# Changes to a nanobody designed against a DUF3221 domain-containing protein

The target is a DUF3221 domain-containing protein from Longimicrobium sp.

Target sequence: MNRMWILLAAALAAGCGMPSAATLPDEAPSIEGTIQQSSAILAGRRILVEATTPVAGREPAAYITVLPGADVLAGSGETVVRASADELVAGARVRVWFTGPVAESLPVQATAGPVLILR

Starting nanobody, numbered sequentially like the target: EVQLLESGGGLVQAGDSLRLSCAASGRTSSLKIMGWFRQAPGKEREFVAAIYLSVGRAYYADSVKGRFTISRDNAKNTVYLQMNSLKPEDTAIYYCAAIPNLTPGSRSDPEAWNYWGQGTQVTVSS

Co-folded model of the target and the binder:
Amino acid sequence: MNRMWILLAAALAAGCGMPSAATLPDEAPSIEGTIQQSSAILAGRRILVEATTPVAGREPAAYITVLPGADVLAGSGETVVRASADELVAGARVRVWFTGPVAESLPVQATAGPVLILR
Amino acid sequence: EVQLLESGGGLVQAGDSLRLSCAASGRTSSLKIMGWFRQAPGKEREFVAAIYLSVGRAYYADSVKGRFTISRDNAKNTVYLQMNSLKPEDTAIYYCAAIPNLTPGSRSDPEAWNYWGQGTQVTVSS
């Protein structure tokens, strides 16, 4: 009675697959939280992020435009890869760094610089 | 459904202090932001202050910064407006307002606010 075991060696060959152009900023993200709403728009994507752990002095929610050219990354912060803006869906956990001016609405409205999807 | 009930209005002298309260009832767990507007006779309703209920981040109209303080007591579903150094131009009906969803809107636009109280009169005599 011999059970044949097929050992699948799943080697993810990330040889020269390091993100060639994408790095995260050194400063803390402008907001870290969960996407509550996400909509495709003509100029990219619009997401509503609510902070997971609200911090005094930081915005507890933001309505964010992610332009087509924005750096969308995924990972744990030490190892990141490029990801698609299509992954920016309700329920996704993200860190967002704002770029440019922030509008004084409630929630504030901002434009994304880098976006990190936490996997 | 959410109901908002203001209290604490009255007649005071210029330089006095007054504290308004707004008690929320009904489906209060859905509320994200509460705030205050005011309306002087013959004027449009204007933004005074707002607060996120989650962490107490607050915003103020320029005309009241440094004199008014908004605060919340989530255990009581209540927000307060402490009004110090009152001036005759602060005379108005003060309305409590609330937002249950984080749909973006100008804080100064009454149409961006979903729930409203009946108002409480504040009169500041010189």
């Amino acid at each position: 009675m011999n059970r044949m075991w097929i050992l699948l060696a799943a080697a993810l060959a990330a040889g020269c697959g390091m993100p060639s152009a994408a790095t995260l900023p050194d400063e803390a993200p402008s907001i870290e939280g969960t996407i509550q709403q996400s909509s495709a728009i003509l100029a990219g994507r619009r997401i509503l992020v609510e902070a997971t752990t609200p911090v005094a002095g930081r915005e507890p929610a933001a309505y964010i435009t992610v332009l087509p050219g924005a750096d969308v990354l995924a990972g744990s912060g030490e190892t990141v890869v490029r990801a698609s803006a299509d992954e920016l869906v309700a329920g996704a956990r993200v860190r967002v760094w704002f770029t440019g001016p922030v509008a004084e609405s409630l929630p504030v409205q901002a434009t994304a610089g880098p976006v990190l999807i936490l996997r | 459904e959410v109901q908002l009930l203001e209290s604490g209005g009255g007649l005071v002298q210029a330089g006095d202090s007054l504290r308004l309260s707004c008690a929320a009832s009904g489906r209060t767990s859905s509320l994200k932001i509460m705030g205050w507007f005011r309306q002087a006779p013959g004027k449009e309703r204007e933004f005074v202050a707002a607060i996120y209920l989650s962490v107490g981040r607050a915003y103020y109209a320029d005309s009241v910064k440094g004199r008014f303080t908004i605060s919340r007591d989530n255990a009581k579903n209540t927000v307060y407006l402490q009004m110090n150094s009152l001036k005759p131009e602060d005379t108005a009906i003060y309305y409590c307002a609330a937002i249950p969803n984080l749909t973006p809107g100008s804080r100064s636009d009454p149409e961006a606010w979903n729930y409203w109280g009946q108002g409480t009169q504040v009169t500041v005599s010189s």

All structures and binding outcomes described here came from a predictive model rather than from measurement.

## A50→W, L102→F and G105→N

The first candidate combined A50→W in CDR2 with L102→F and G105→N in CDR3. Predicted binding was far weaker than for the starting design, and the model could not place the nanobody reliably. Originally, A50 had grazed target L106, L102 had rested against target L48, E50 and P107, and G105 had made a backbone-to-backbone hydrogen bond with target L106. Three larger side chains may have crowded the interface, but none could be blamed individually.

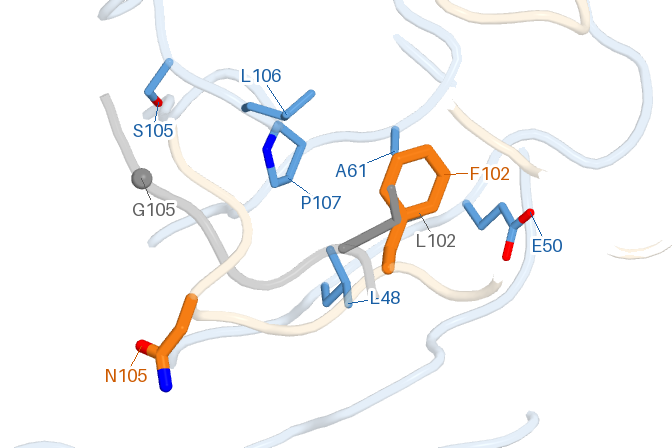
L102→F and G105→N near target L48, E50, L106 and P107, with old side chains gray, new ones orange and target residues blue. Each close-up shows one of several predicted models, with close polar atoms joined by dashes; the discussion ignores those that don't recur across predictions.

## L102→F

With L102→F alone, predicted affinity decreased. The phenylalanine kept the leucine's contacts with target L48, E50 and P107, reached target A61, and hydrogen-bonded through its backbone to target Y63. These added contacts did not account for the loss. The starting sequence remained the working design.

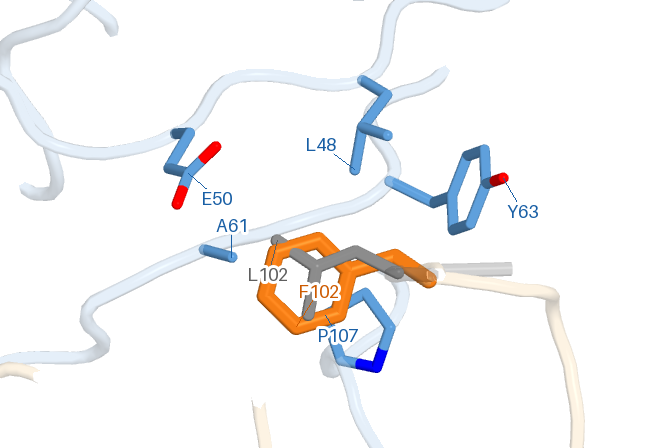
L102→F among target L48, E50, A61, Y63 and P107.

## V55→S

V55→S, in CDR2, was predicted to be beneficial. The valine had lain against target P54 and P60. Serine retained both and added target V55, while the neighboring binder S54 came into contact with target P54. A smaller side chain probably let the tip of the loop settle closer to these prolines. This candidate became the working design.

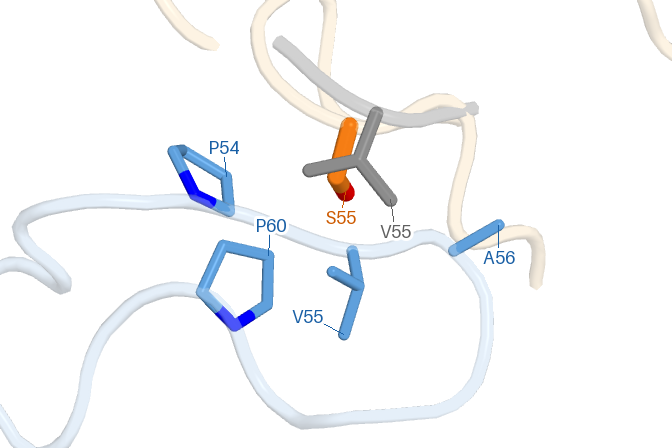
V55→S beside target P54, V55, A56 and P60.

## S55→V, N101→K and S108→G

The next candidate paired the reversion S55→V with N101→K and S108→G in CDR3, and predicted binding was reduced. The restored valine lost the contact with target V55. K101 only brushed target Q37, where asparagine had made no lasting contact, and position 108 had none before or after. Binder W113 gained a contact with target L106, while binder P104 lost one with target P107. The result was consistent with a preference for serine at 55, although the other changes may have contributed. All three were dropped.

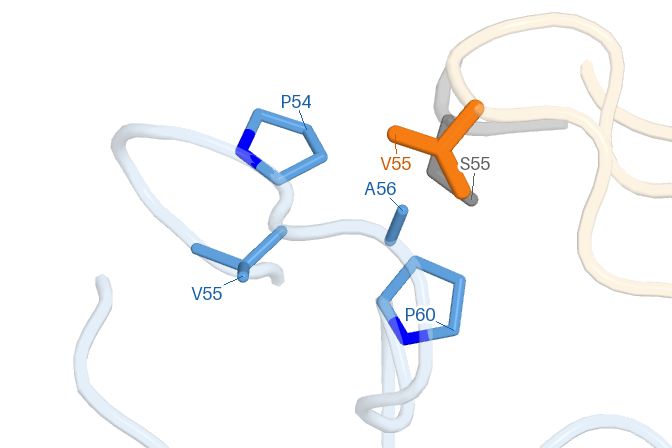
S55→V next to target P54, V55, A56 and P60.

## P100→A, L102→F and A112→G

Three CDR3 changes, P100→A, L102→F and A112→G, together gave stronger predicted binding and were carried forward. Positions 100 and 112 had no persistent target contact in either form. F102 added target A61 and Y63 to the leucine's partners, along with a backbone hydrogen bond to that tyrosine. Binder R57 gained a hydrogen bond to the backbone of target A56, whereas binder P104 left target P107 and Q109, and binder G105 lost its bond to target L106.

Since L102→F alone had been unfavorable, context evidently mattered. A more flexible CDR3 may have accommodated the ring better, though the working design now also carried S55.

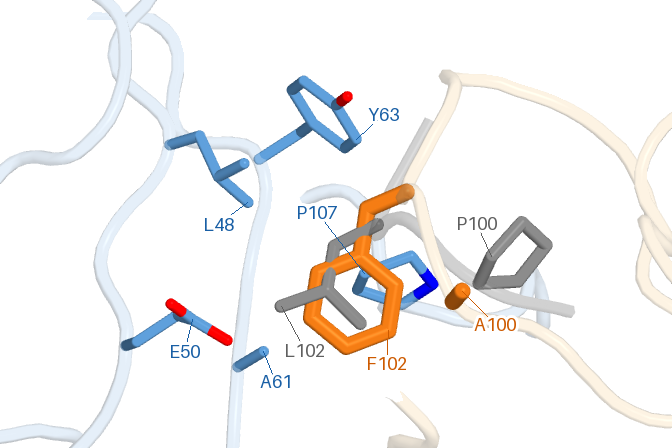
L102→F and P100→A, shown with target L48, E50, A61, Y63 and P107.

## Y59→F and F102→L

When Y59→F in CDR2 was combined with F102→L, predicted affinity decreased sharply and no dependable binding mode emerged. Binder Y59 had hydrogen-bonded to target E59 and touched target L106. This candidate removed its hydroxyl as well as the ring that had spanned target L48, A61, Y63 and P107. Leucine had served at 102 earlier, so it may have fitted the altered loop less well, but the two effects could not be separated. Neither change was kept.

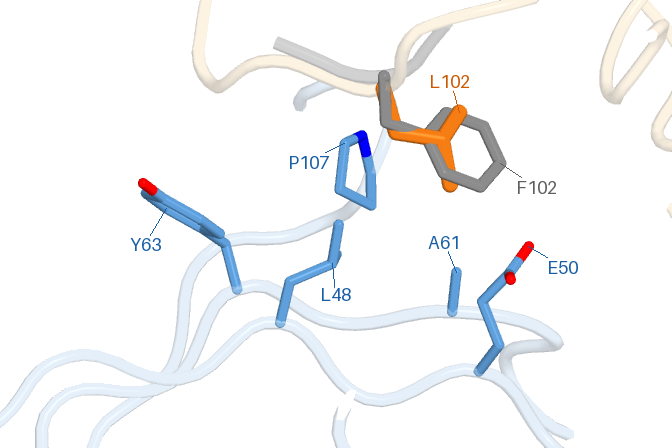
F102→L against target L48, E50, A61, Y63 and P107.

## Y52→D, S54→V and R107→Y

Y52→D and S54→V in CDR2, with R107→Y in CDR3, were predicted to be strongly deleterious. Again the model found no trustworthy complex. In the working design, which was retained, Y52 lay against target P60 and L106, and S54 against target P54. R107 ran along target E104 and L106, hydrogen-bonding to the glutamate's backbone. Putting a carboxylate against nonpolar residues and removing a positive charge beside a glutamate were both plausible costs.

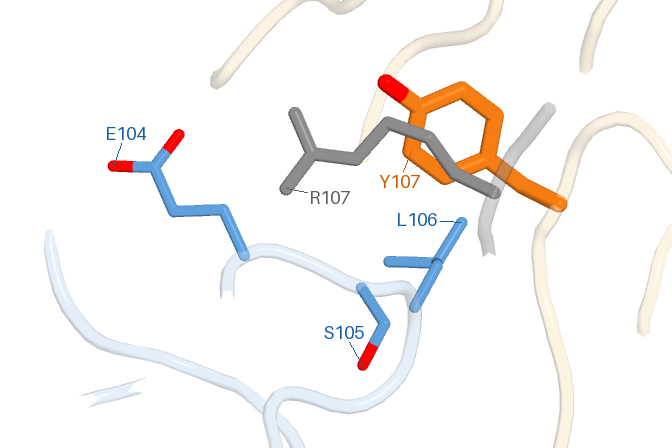
R107→Y near target E104, S105 and L106.

## N101→E

N101→E left predicted binding essentially unchanged. Neither side chain made a sustained contact with the target, which probably explained why the added charge mattered so little. The working design kept N101.

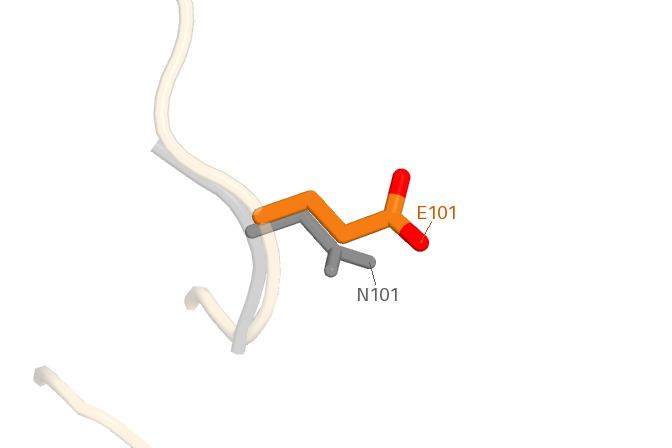
N101→E, with no target residue close enough to be drawn.

## P104→F

Predicted binding improved with P104→F in CDR3. The proline had been touching only target Y63, whereas phenylalanine also reached target R46 and Q109. These three strand residues offered an aromatic ring and two long side chains, a reasonable surface for a flat ring to cover. Binder G105 gained a backbone hydrogen bond to target Q109, and binder R107 met target S105. In CDR2, S55 lost its contact with target V55, and R57 its bond to target A56. F104 entered the working design.

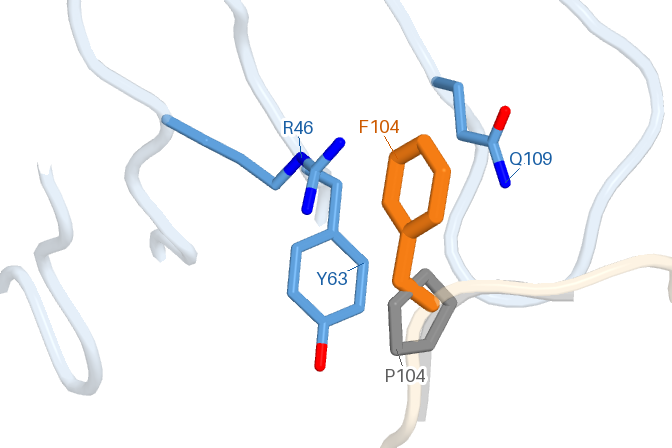
P104→F alongside target R46, Y63 and Q109.

## S55→L

The S55→L candidate was far inferior by the score and was discarded. Serine by now touched only target P54. Leucine added target P60, but binder R57 lost its contact with target R58. Taken with the valine results, this suggested that hydrophobic bulk at 55 kept CDR2 from seating well, even when the side chain itself touched more of the target.

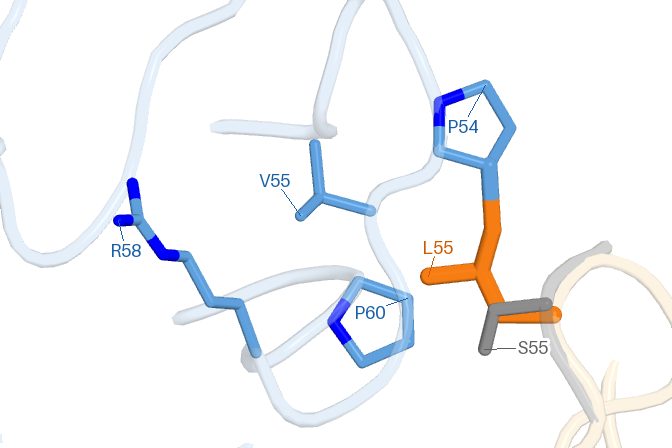
S55→L near target P54, V55, R58 and P60.

## W113→L

W113→L, near the end of CDR3, greatly reduced predicted binding and left the complex without a well-defined arrangement. The tryptophan had only grazed target L106, which seemed too little to explain the effect. Its large ring may instead have supported the fold of CDR3 against the body of the nanobody. W113 stayed.

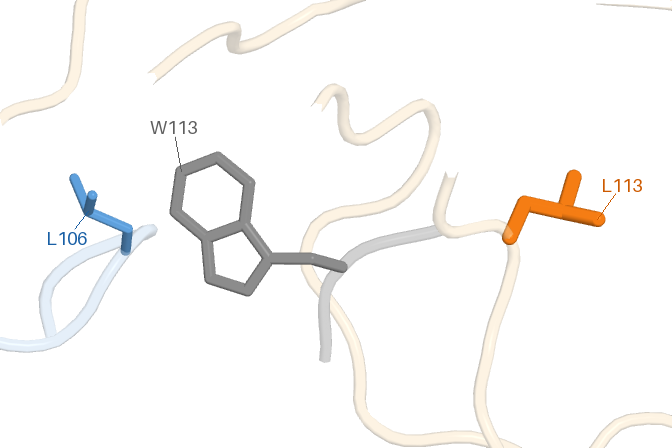
W113→L near target L106, with the variant laid onto the earlier design's pose.

## S54→D and Y59→V

Two CDR2 changes, S54→D and Y59→V, made predicted binding much weaker. S54 had lightly touched target P54 and P60, and aspartate sat more firmly on the first of these. Valine at 59 lost the tyrosine's hydrogen bond and packing with target E59, keeping only a faint contact with target L106. Binder R57 also left target R58, although binder S55 and W113 gained contacts with target P60 and L106, respectively.

A charge against proline, or a β-branched side chain at 59, could have been responsible. The pair was set aside without resolving which.

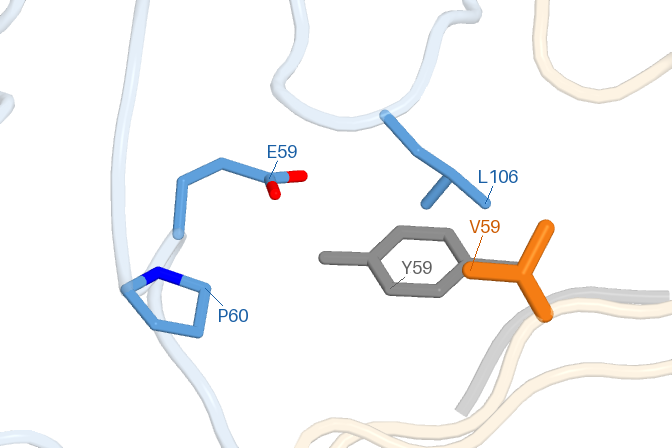
Y59→V beside target E59, P60 and L106.

## R57→H

For R57→H in CDR2, predicted affinity decreased steeply. The arginine had stretched along target R58, E59 and P60 and formed a salt bridge with the glutamate. Histidine, shorter and mostly uncharged, kept only the proline contact. In CDR3, G105 and R107 lost contacts with target Q109 and S105, while F102 and W113 gained them with target Y63 and L106. The missing salt bridge and reach were the likeliest causes, and R57 was retained.

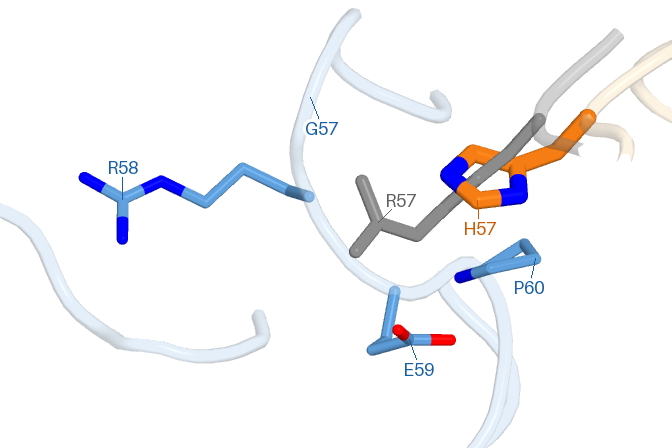
R57→H with target G57, R58, E59 and P60.

## T103→G

T103→G in CDR3 was predicted to be highly deleterious and was not adopted. Both residues made only glancing contacts with target Y63, L106 and P107, so the direct contacts explained little. Around them, the hydrogen bond to target Q109 shifted from binder G105 to the backbone of binder F104. Binder R107 lost target S105, and binder Y59 lost its packing against target E59. Glycine may have made the backbone between the two aromatic residues too mobile.

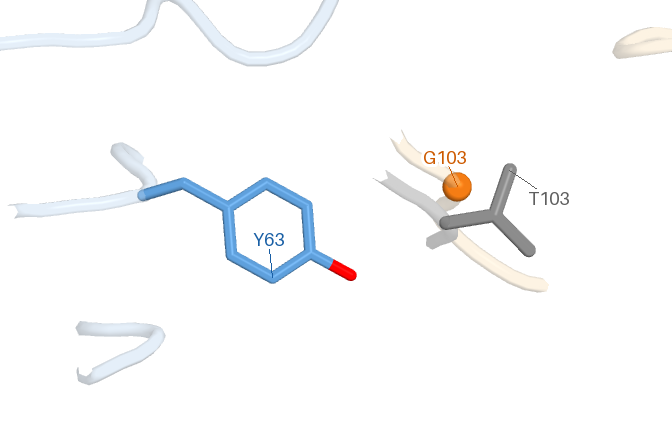
T103→G next to target Y63.

## Y59→S and F104→Y

With Y59→S and F104→Y together, predicted binding was stronger, and both changes joined the working design. Y104 kept the contacts with target R46, Y63 and Q109, adding a hydrogen bond to the glutamine and a backbone hydrogen bond to the tyrosine. Serine at 59 gave up target E59 and only skimmed target L106. Binder F102 and W113 gained contacts with target Y63 and L106, although framework D62 came near the like-charged target E104.

The new hydrogen bonds offered a plausible explanation, but neither change was tested alone. The result did show that the bond from binder Y59 to target E59 was dispensable in this setting.

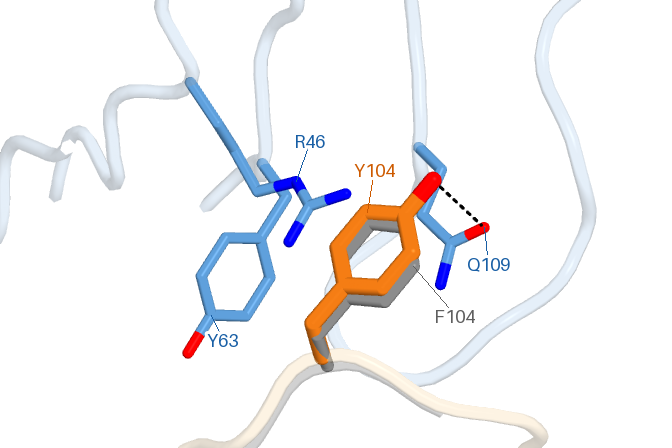
F104→Y among target R46, Y63 and Q109.

## T103→V

T103→V was predicted to be neutral. Threonine now hydrogen-bonded to target Y63 through its backbone, and the similarly shaped valine did the same, suggesting that the hydroxyl was not needed. The working design kept T103.

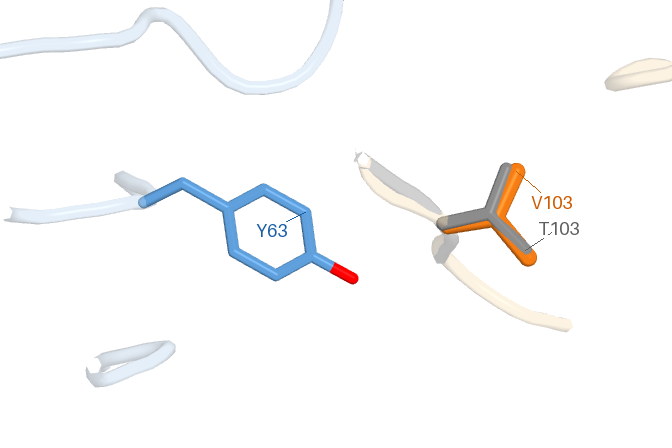
T103→V beside target Y63.

## T103→S

Predicted affinity was about the same with T103→S, which was not carried forward. Serine also preserved the backbone bond to target Y63. With threonine, valine and serine all tolerated and glycine not, the position appeared to need a side chain mainly to restrain the backbone.

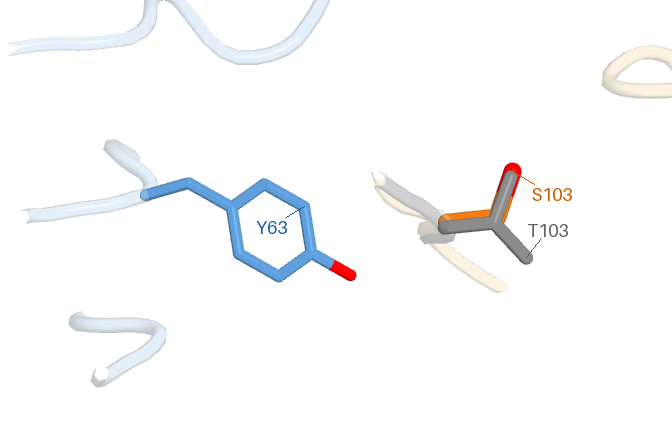
T103→S adjacent to target Y63.

## The final design and what the target wants

The best design overall was the candidate that introduced Y59→S and F104→Y. Relative to the start it carried V55→S, Y59→S, P100→A, L102→F, P104→Y and A112→G. Its predicted binding was far stronger, and its interface was modelled with confidence.

Final sequence: EVQLLESGGGLVQAGDSLRLSCAASGRTSSLKIMGWFRQAPGKEREFVAAIYLSSGRASYADSVKGRFTISRDNAKNTVYLQMNSLKPEDTAIYYCAAIANFTYGSRSDPEGWNYWGQGTQVTVSS

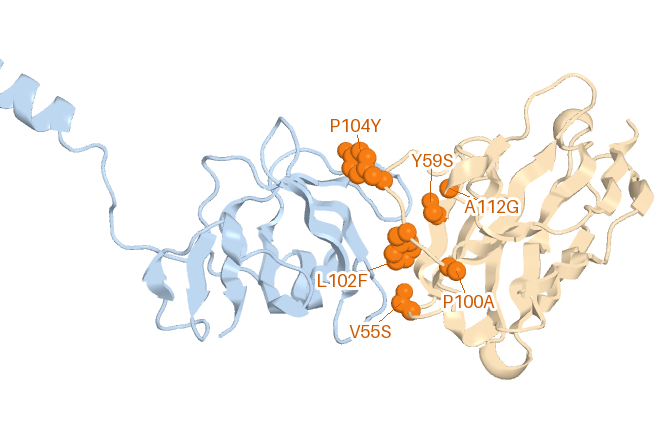
The whole final complex, with the target pale blue, the binder pale orange and the side chains that differ from the start as orange spheres.

The predictions favored aromatic CDR3 residues over the target's strands: phenylalanine or tyrosine at 104 against target R46, Y63 and Q109, and F102 across target L48, E50, A61, Y63 and P107. The latter was favored only in company, having arrived with A100 and G112. Backbone hydrogen bonds from binder positions 102 to 105 secured this stretch to target Y63 and Q109.

Positive charges met the target's glutamates, with binder K32 pairing with target E50, R57 with E59, and R107 with E104. Of these, only R57 was tested alone. Target L106 was surrounded by binder I33, F47, Y52, R107 and W113, while the small binder residues S54 and S55 sat against target P54.

The predictions favored keeping R57 and W113, and avoiding valine or leucine at 55 and glycine at 103. They left some freedom at 101, and among small residues other than glycine at 103.